# Substitutions in a minibinder against a DUF6673 protein

The target is a DUF6673 domain-containing protein from *Ruminococcus*.

Target sequence: MIQEDLTKWEINGTTLVLDIDDIGDLERYERAFQQMGEAAKQIPKDGTASEITRAYCTTFYSMYDCIFGDGTAEKIHQKKYSAAECETVYASFLAFVSAQRTARDAARAQIARYLPQNRAQRRRQK

Starting binder sequence: MKITFAEILEYILELYKNKKITLEEALFLYLVLLFRYAMYERTGDEKEKRKFEKAVKKVEEIME

In silico complex, binder last:
């Protein structure tokens, strides 16, 4: 109930959950970005403007469906293929992930004041 | 000198390696540059050329 701010992404009337410290979510997240890189290779350089735009949008859609489940991109975008909307939604997604990472880094920095620096010290010099 | 896609990708990777951008930001820049380049190549539209050049300039500003 209290998790509504950092693990919940609110976009276009849809609420989606991602916790990058959860192993299942992290594995889906990593696979999604691997898929995104592969999908970018499939954008048809010799296609029409509409074919290129559709492939571009699909690159983002495949990423969301991998992370959040089949049909997620349809809920967010309602089958609309708009390059500008895809970019706006992705920027929102980046802000969501960034806010979660920032909060987790701050919490870890607080804990790190009480932990030995042994691992970093051994790696760097000794 | 002609800017190649490989040269732009190398710029983005350098930003990522120097922790100036996240992986997610790197992929975004890559996709936007790819899209703008492809649209300019297909349409010859000067607006698309300017959008591509604007995206390249944004990457250069991050390097500073």
């Amino acid at each position: 109930m209290i998790q509504e701010d950092l693990t919940k992404w609110e976009i276009n009337g849809t609420t989606l959950v991602l916790d990058i410290d959860d192993i299942g979510d992290l594995e889906r997240y990593e696979r999604a970005f691997q898929q995104m890189g592969e999908a970018a290779k499939q954008i048809p350089k010799d296609g029409t403007a509409s074919e290129i735009t559709r492939a571009y949008c699909t690159t983002f859609y495949s990423m969301y469906d991998c992370i959040f489940g089949d049909g997620t991109a349809e809920k967010i975008h309602q089958k609309k293929y708009s390059a500008a909307e895809c970019e706006t939604v992705y920027a929102s997604f980046l802000a969501f992930v960034s806010a979660q990472r920032t909060a987790r880094d701050a919490a870890r920095a607080q804990i790190a004041r009480y932990l030995p620096q042994n691992r970093a010290q051994r790696r760097r010099q000794k | 000198m002609k800017i190649t896609f490989a040269e732009i990708l190398e710029y983005i990777l350098e930003l990522y390696k120097n922790k100036k951008i996240t992986l997610e930001e790197a992929l975004f820049l890559y996709l936007v540059l790819l899209f703008r380049y492809a649209m300019y190549e297909r349409t010859g539209d000067e607006k698309e050329k300017r959008k591509f050049e604007k995206a390249v300039k944004k990457v250069e500003e991050i390097m500073e």

Every structure and every change in binding below comes from prediction, not measurement.

## L27M

Is the target predicted to be bound less tightly after the binder substitution L27M? No, about equally tightly. L27, on the binder's second helix, rests against target F33. The longer methionine also reaches target M36 and G37, but this brings no clear benefit, so the starting design remains the current lead.

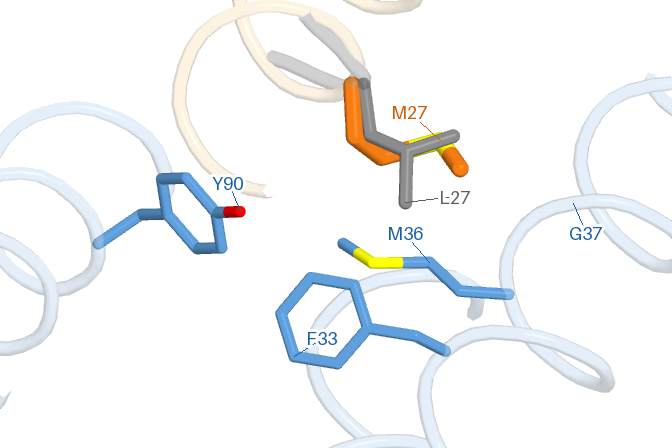
L27M beside target F33, M36, G37 and Y90, with the old side chain gray, the new one orange and target residues blue. These views use one predicted model apiece and draw its polar contacts as dashes; the text follows the consensus of the predictions, so the two can differ.

## F28V, L34M and R36Q

Do F28V, L34M and R36Q leave predicted binding better or worse than the current lead's? Worse. Valine keeps F28's contacts with target F60 and Y90 but falls short of E87, and neutral glutamine loses R36's salt bridge to that same glutamate. Methionine only grazes target A40, I43 and K45, where L34 sits snugly. Any of these losses could contribute.

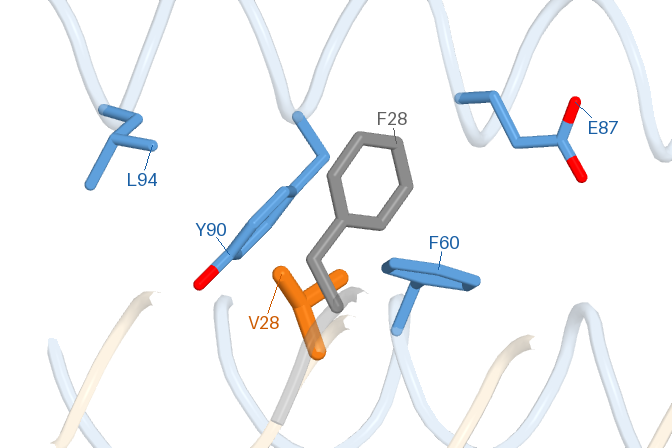
F28V beside target F60, E87, Y90 and L94.

## L34W

Is modelled binding diminished in the L34W variant? No, it is about the same. Tryptophan stays against target I43 and K45 and trades A40 for I52, while binder V32 picks up target E87. There seems to be room for a large ring, but L34 is retained.

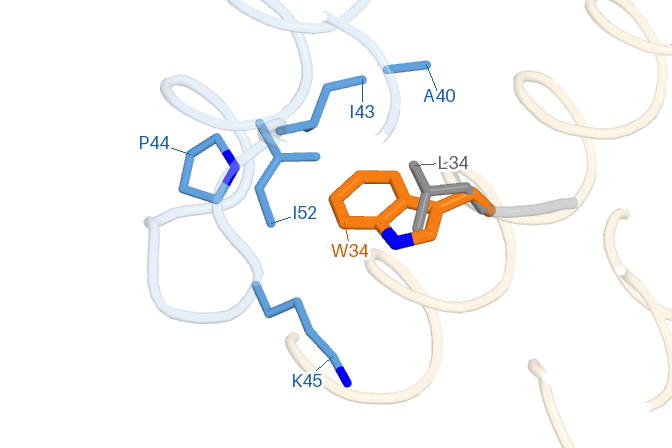
L34W among target A40, I43, P44, K45 and I52.

## M39W

Which is expected to bind more tightly, the M39W variant or the current lead? The current lead. Binder M39 lies against target A49 and I52. With tryptophan, the binder cannot be placed reliably, so the new contacts are unknown. A rigid ring may suit this spot less well than a flexible chain.

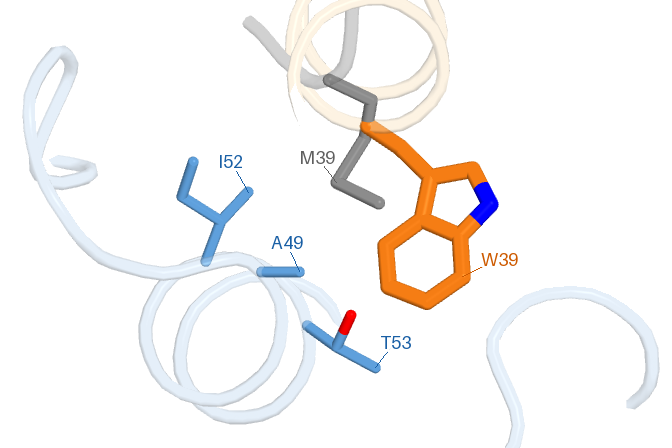
M39W near target A49, I52 and T53.

## E24W

Will the target be bound less tightly, by prediction, after E24W? No, about as tightly. Binder E24 forms hydrogen bonds with target Y29 and Y90 and a salt bridge with R101. Tryptophan keeps the hydrogen bonds and adds contact with target A32, M63 and F93, but gives up the salt bridge. Nonpolar burial may roughly offset the lost charge pair. E24 stays.

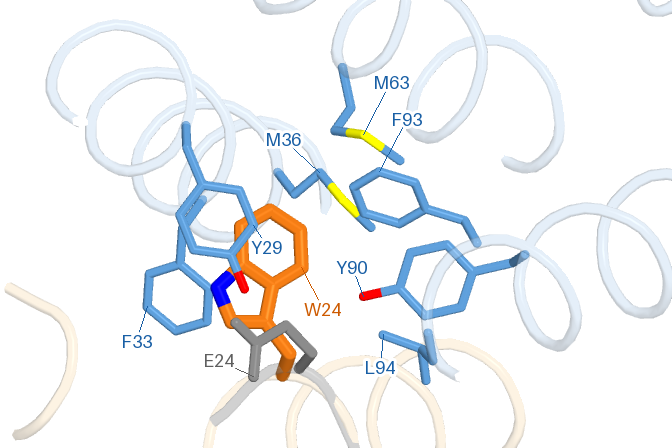
E24W among target Y29, F33, M63, Y90, F93 and L94.

## E24Y, F28L and L31F

Is computed binding better or worse with E24Y, F28L and L31F? Far worse. In the current lead, E24 pairs with target R101, F28 meets target F60 and Y90, and L31 nestles among target M36, A40, T59 and F60. The variant alters all these neighboring sites and has no dependable bound structure, so contacts cannot identify the cause.

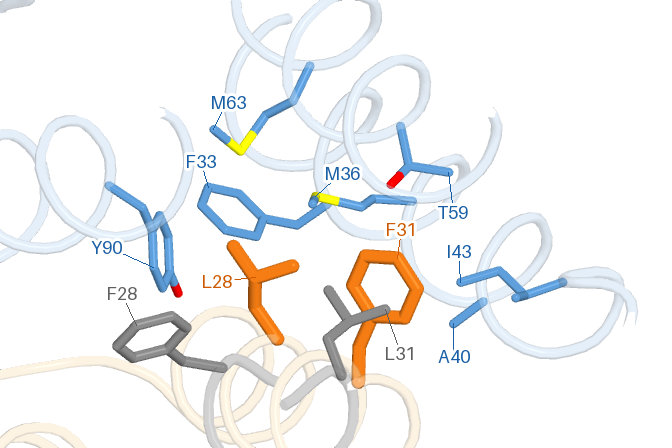
L31F and F28L near target F33, M36, A40, T59 and Y90.

## A38L

Does the A38L variant show diminished binding in the prediction? No, binding is enhanced. Alanine's methyl group touches only target I52, whereas leucine reaches K45 too, probably filling spare space with nonpolar surface. Elsewhere, binder L31 exchanges target T59 for Y56, binder V32 meets target E87, and binder M39 leaves target I52. This variant becomes the current lead.

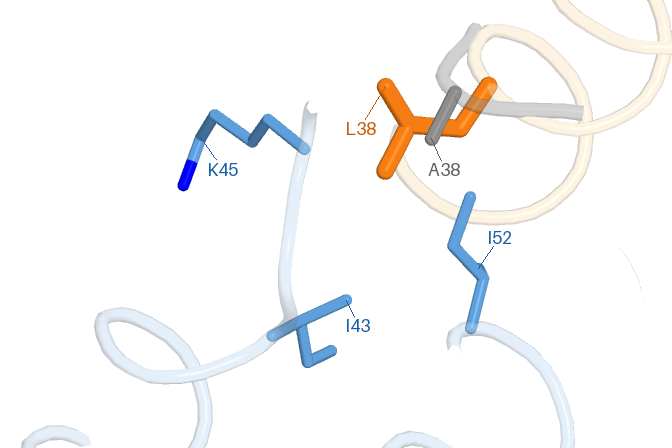
A38L beside target I43, K45 and I52.

## L27Y, L31A and F35N

Compare the L27Y, L31A and F35N variant with the current lead: which is predicted to bind more tightly? The current lead, by a wide margin. Its L27 touches target F33, its L31 target M36, A40, Y56 and F60, and its F35 target I52, T53, Y56 and A83. Alanine and asparagine remove much hydrophobic surface, a plausible cause, although the variant's placement is too uncertain to tell.

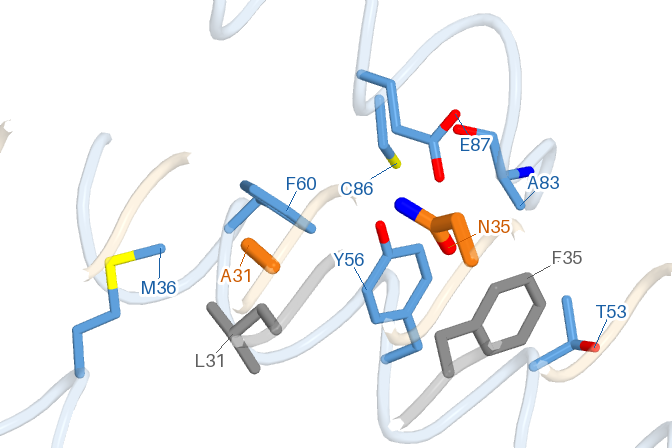
F35N and L31A, laid onto the earlier design's pose, near target M36, T53, Y56, F60 and A83.

## L9A, L23I and F35Y

Should we expect the target to be bound less tightly after L9A, L23I and F35Y? No, far more tightly. Tyrosine preserves F35's contacts with target I52, T53, Y56 and A83 and adds a hydrogen bond to T53. Binder I23 settles against target F33, which leucine only brushes, while position 9 in the first helix has no lasting target contact either way. Binder L27 gains target M36 and G37, and binder L31 loses target F60.

The new hydroxyl is an appealing explanation, but its effect is not isolated. All three substitutions pass into the current lead.

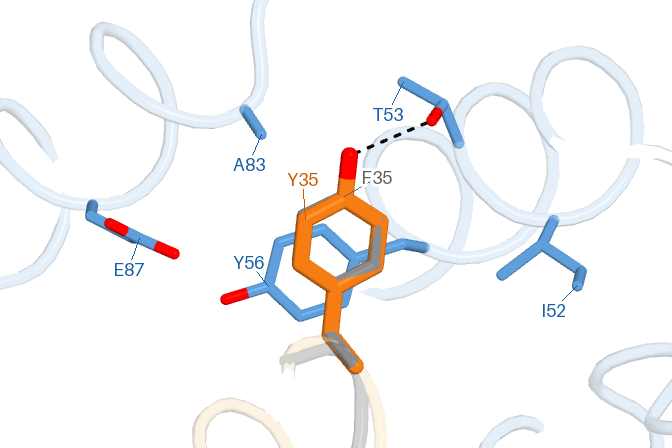
F35Y among target I52, T53, Y56, A83 and E87.

## L27M, F28M and R42E

Do L27M, F28M and R42E make modelled binding better or worse? Worse. Binder R42 donates hydrogen bonds to the target's loop backbone at K45 and G47. Glutamate cannot do that and lies against target T48, A49 and I52. Replacing F28 with methionine loses target F60 and gains L94, while position 27 keeps its partners. The lost hydrogen bonds and ring are the likelier causes.

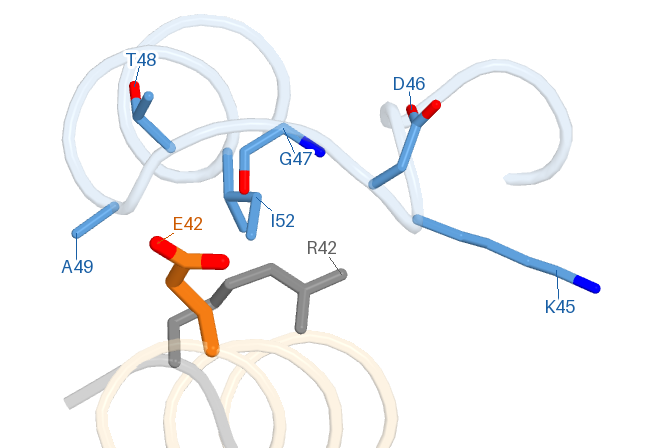
R42E near target K45, D46, G47, T48, A49 and I52.

## F28L

Is predicted binding diminished by F28L alone? Yes, it is. Binder F28 spans target F60, E87 and Y90, but leucine reaches only Y90, and binder L27 also slips away from target G37. Since leucine is hydrophobic too, the site appears to reward the size and flat shape of the ring.

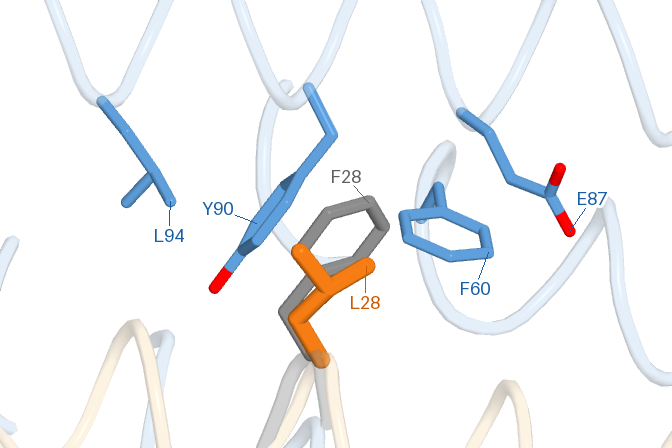
F28L beside target F60, E87, Y90 and L94.

## E25Y, F28L and E41D

Which has the tighter computed binding, the current lead or the variant with E25Y, F28L and E41D? The current lead does. Leucine again loses target F60 and E87. Binder position 25 only skims target L94 with either side chain, and shortening E41 removes a faint contact with target K45. Given its effect alone, F28L may be enough to explain the result.

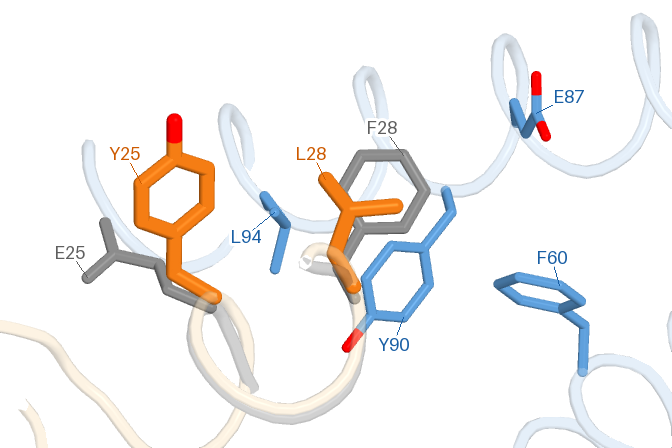
F28L and E25Y near target F60, E87, Y90 and L94.

## E25A, V32L and Y35H

Will the modelled hold on the target be looser after E25A, V32L and Y35H? Yes, looser. Histidine keeps the hydrogen bond to target T53 and the contact with Y56, but its smaller ring misses I52 and A83. Binder L32 meets target E87 more weakly than valine does, and E25A removes a glancing touch on target L94. The hydrogen bond alone seems unable to offset these losses.

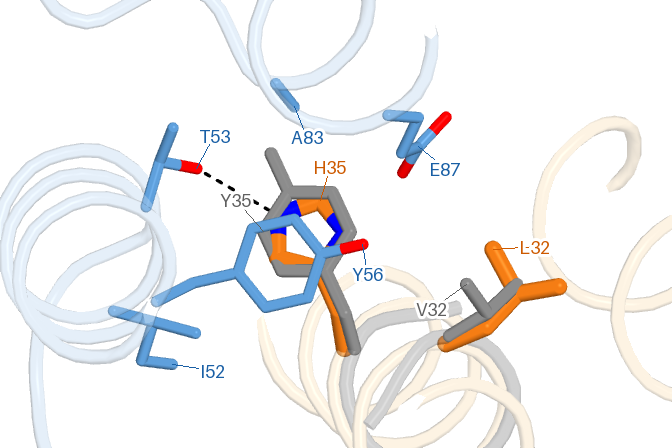
Y35H and V32L near target I52, T53, Y56, A83 and E87.

## Y35R

Does Y35R leave expected binding better or worse than the current lead's? Worse. Arginine still lies along target Y56 and A83 but loses I52 and T53, including the hydrogen bond. Binder R42 also loses its bond to the backbone of target K45. A flexible, charged chain seems a poor replacement for a ring that holds a hydroxyl in place.

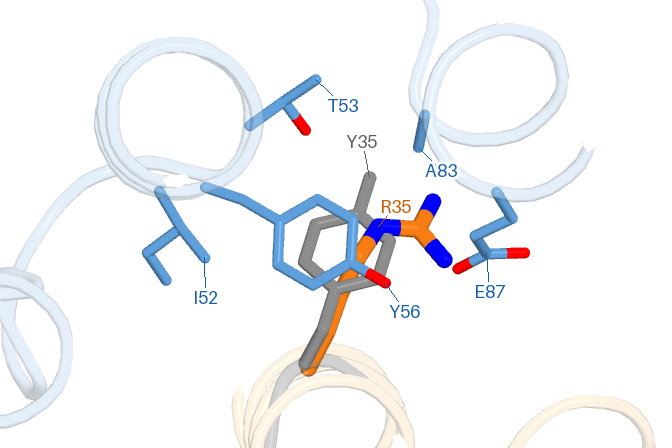
Y35R among target I52, T53, Y56, A83 and E87.

## Y30T, Y35S and R42S

Is computed binding diminished in the variant with Y30T, Y35S and R42S? Yes, greatly. In the current lead, Y30 covers target A40, Y35 bonds to target T53, and R42 holds the target's loop. The shorter replacements probably cannot span the same distances, but there is no trustworthy model of the complex to confirm it.

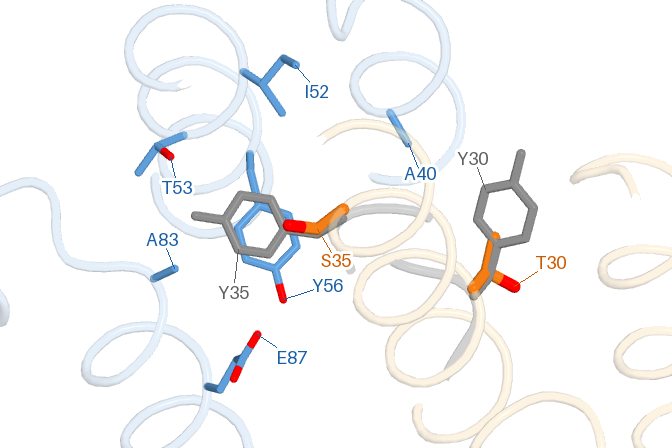
Y35S and Y30T near target A40, I52, T53, Y56 and A83.

## L38Q

Between the L38Q variant and the current lead, which is predicted to bind more tightly? The current lead. Glutamine keeps target I52 and forms a hydrogen bond to the backbone of target P44, but loses leucine's contact with K45. A polar group must shed water to bind, so the new bond may not repay the lost nonpolar contact.

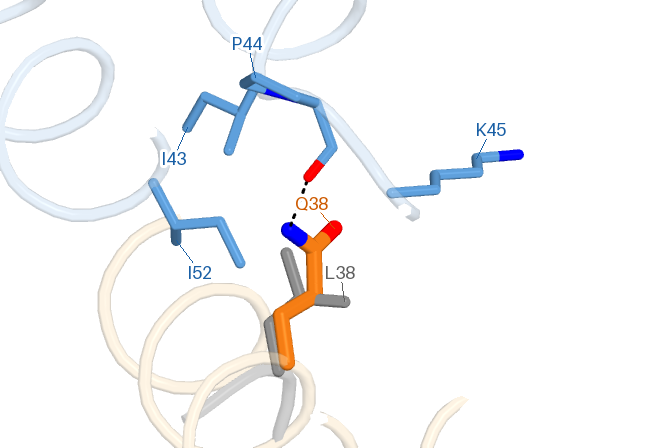
L38Q beside target I43, P44, K45 and I52.

## L27M, L33A and A55V

Is the target expected to be bound less tightly after L27M, L33A and A55V? No, more tightly. Methionine touches target F33, M36 and G37, just as leucine does. Binder positions 33 and 55, in the second and third helices, make no sustained target contact before or after. Binder T22 gains target R101, and binder L31 trades target Y56 for F60.

These contacts do not clearly explain the gain. L27M alone is neutral in the starting design, so a shift in how the binder's helices fit together may contribute. All three substitutions join the current lead.

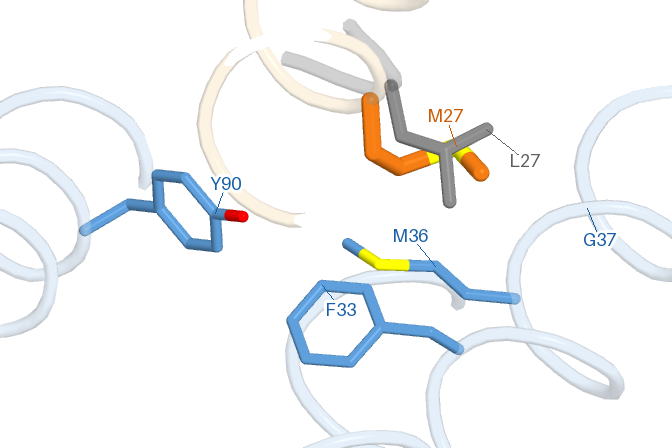
L27M beside target F33, M36, G37 and Y90.

## I3V, K20R and F52Y

Is predicted binding better or worse with I3V, K20R and F52Y? Neither; it looks about equal. Binder positions 3 and 20 lie in loops and position 52 in the third helix, and none engages the target with either side chain. These conservative substitutions are not carried forward.

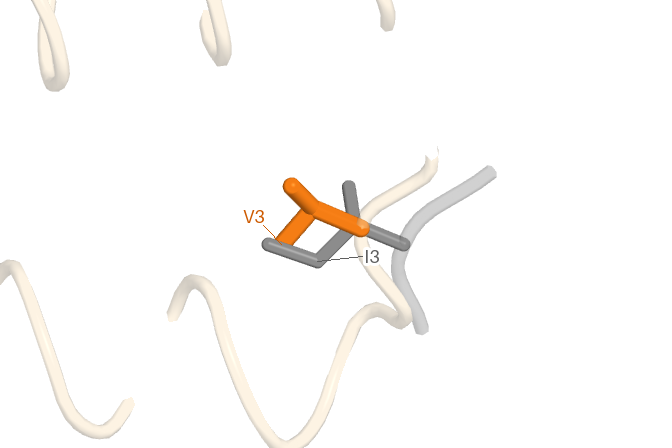
I3V, with no target residue close enough to be drawn.

## F28S, L31H and M39W

Is modelled binding diminished in the F28S, L31H and M39W variant? Yes, sharply. Serine forms a hydrogen bond with target Y90 but gives up the ring's contacts with F60, E87 and L94. Histidine keeps target M36 and A40 yet also loses F60, while tryptophan touches target A49 as methionine does. Binder T22, I23 and M27 lose contacts too. Polar side chains on this hydrophobic patch are a likely cause, though M39W is also unfavorable alone.

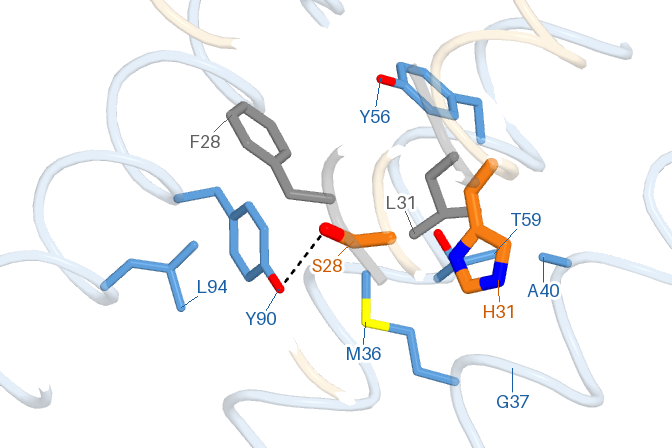
L31H and F28S near target M36, A40, Y56, Y90 and L94.

## The final design

The best design overall carries L9A, L23I, L27M, L33A, F35Y, A38L and A55V. It is predicted to bind far better than the starting design, and its interface is modelled with confidence.

Final binder sequence: MKITFAEIAEYILELYKNKKITIEEAMFLYLVALYRYLMYERTGDEKEKRKFEKVVKKVEEIME

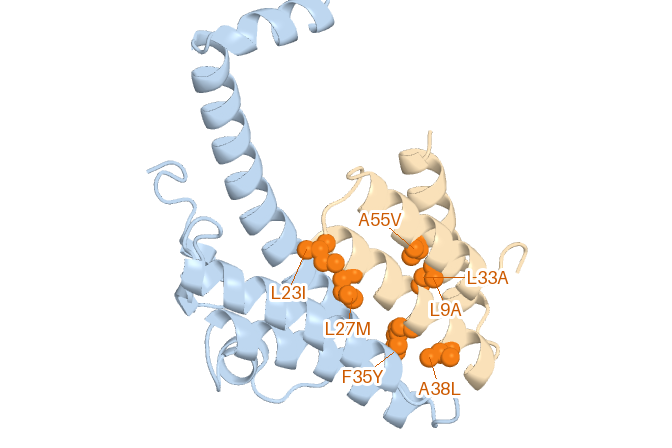
The whole final complex, with the target pale blue, the binder pale orange and side chains that differ from the start as orange spheres.

## What this target wants from a binder

The predictions favor an interface carried by the binder's second helix, with a hydrophobic middle. At binder position 28 they prefer phenylalanine, against target F60 and Y90. At 35 they favor tyrosine, which covers target I52, Y56 and A83 while bonding to T53. At 38, leucine against target K45 and I52 outperforms both alanine and glutamine. Leucine also seems worth keeping at 31, although its replacements appear only alongside other substitutions.

Charged binder residues complete the modelled interface: E24 pairs with target R101, R36 with target E87, and R42 with the backbone of target K45 and G47. There is some latitude, since binder position 27 accepts leucine or methionine, and 24 and 34 each tolerate tryptophan without clear gain.

The predictions argue against smaller or polar side chains in the hydrophobic middle, arginine at 35 and tryptophan at 39. Variants lacking R36 or R42 also fare worse, though neither loss is isolated. A new hydrogen bond looks most promising when the nonpolar contacts around it are preserved.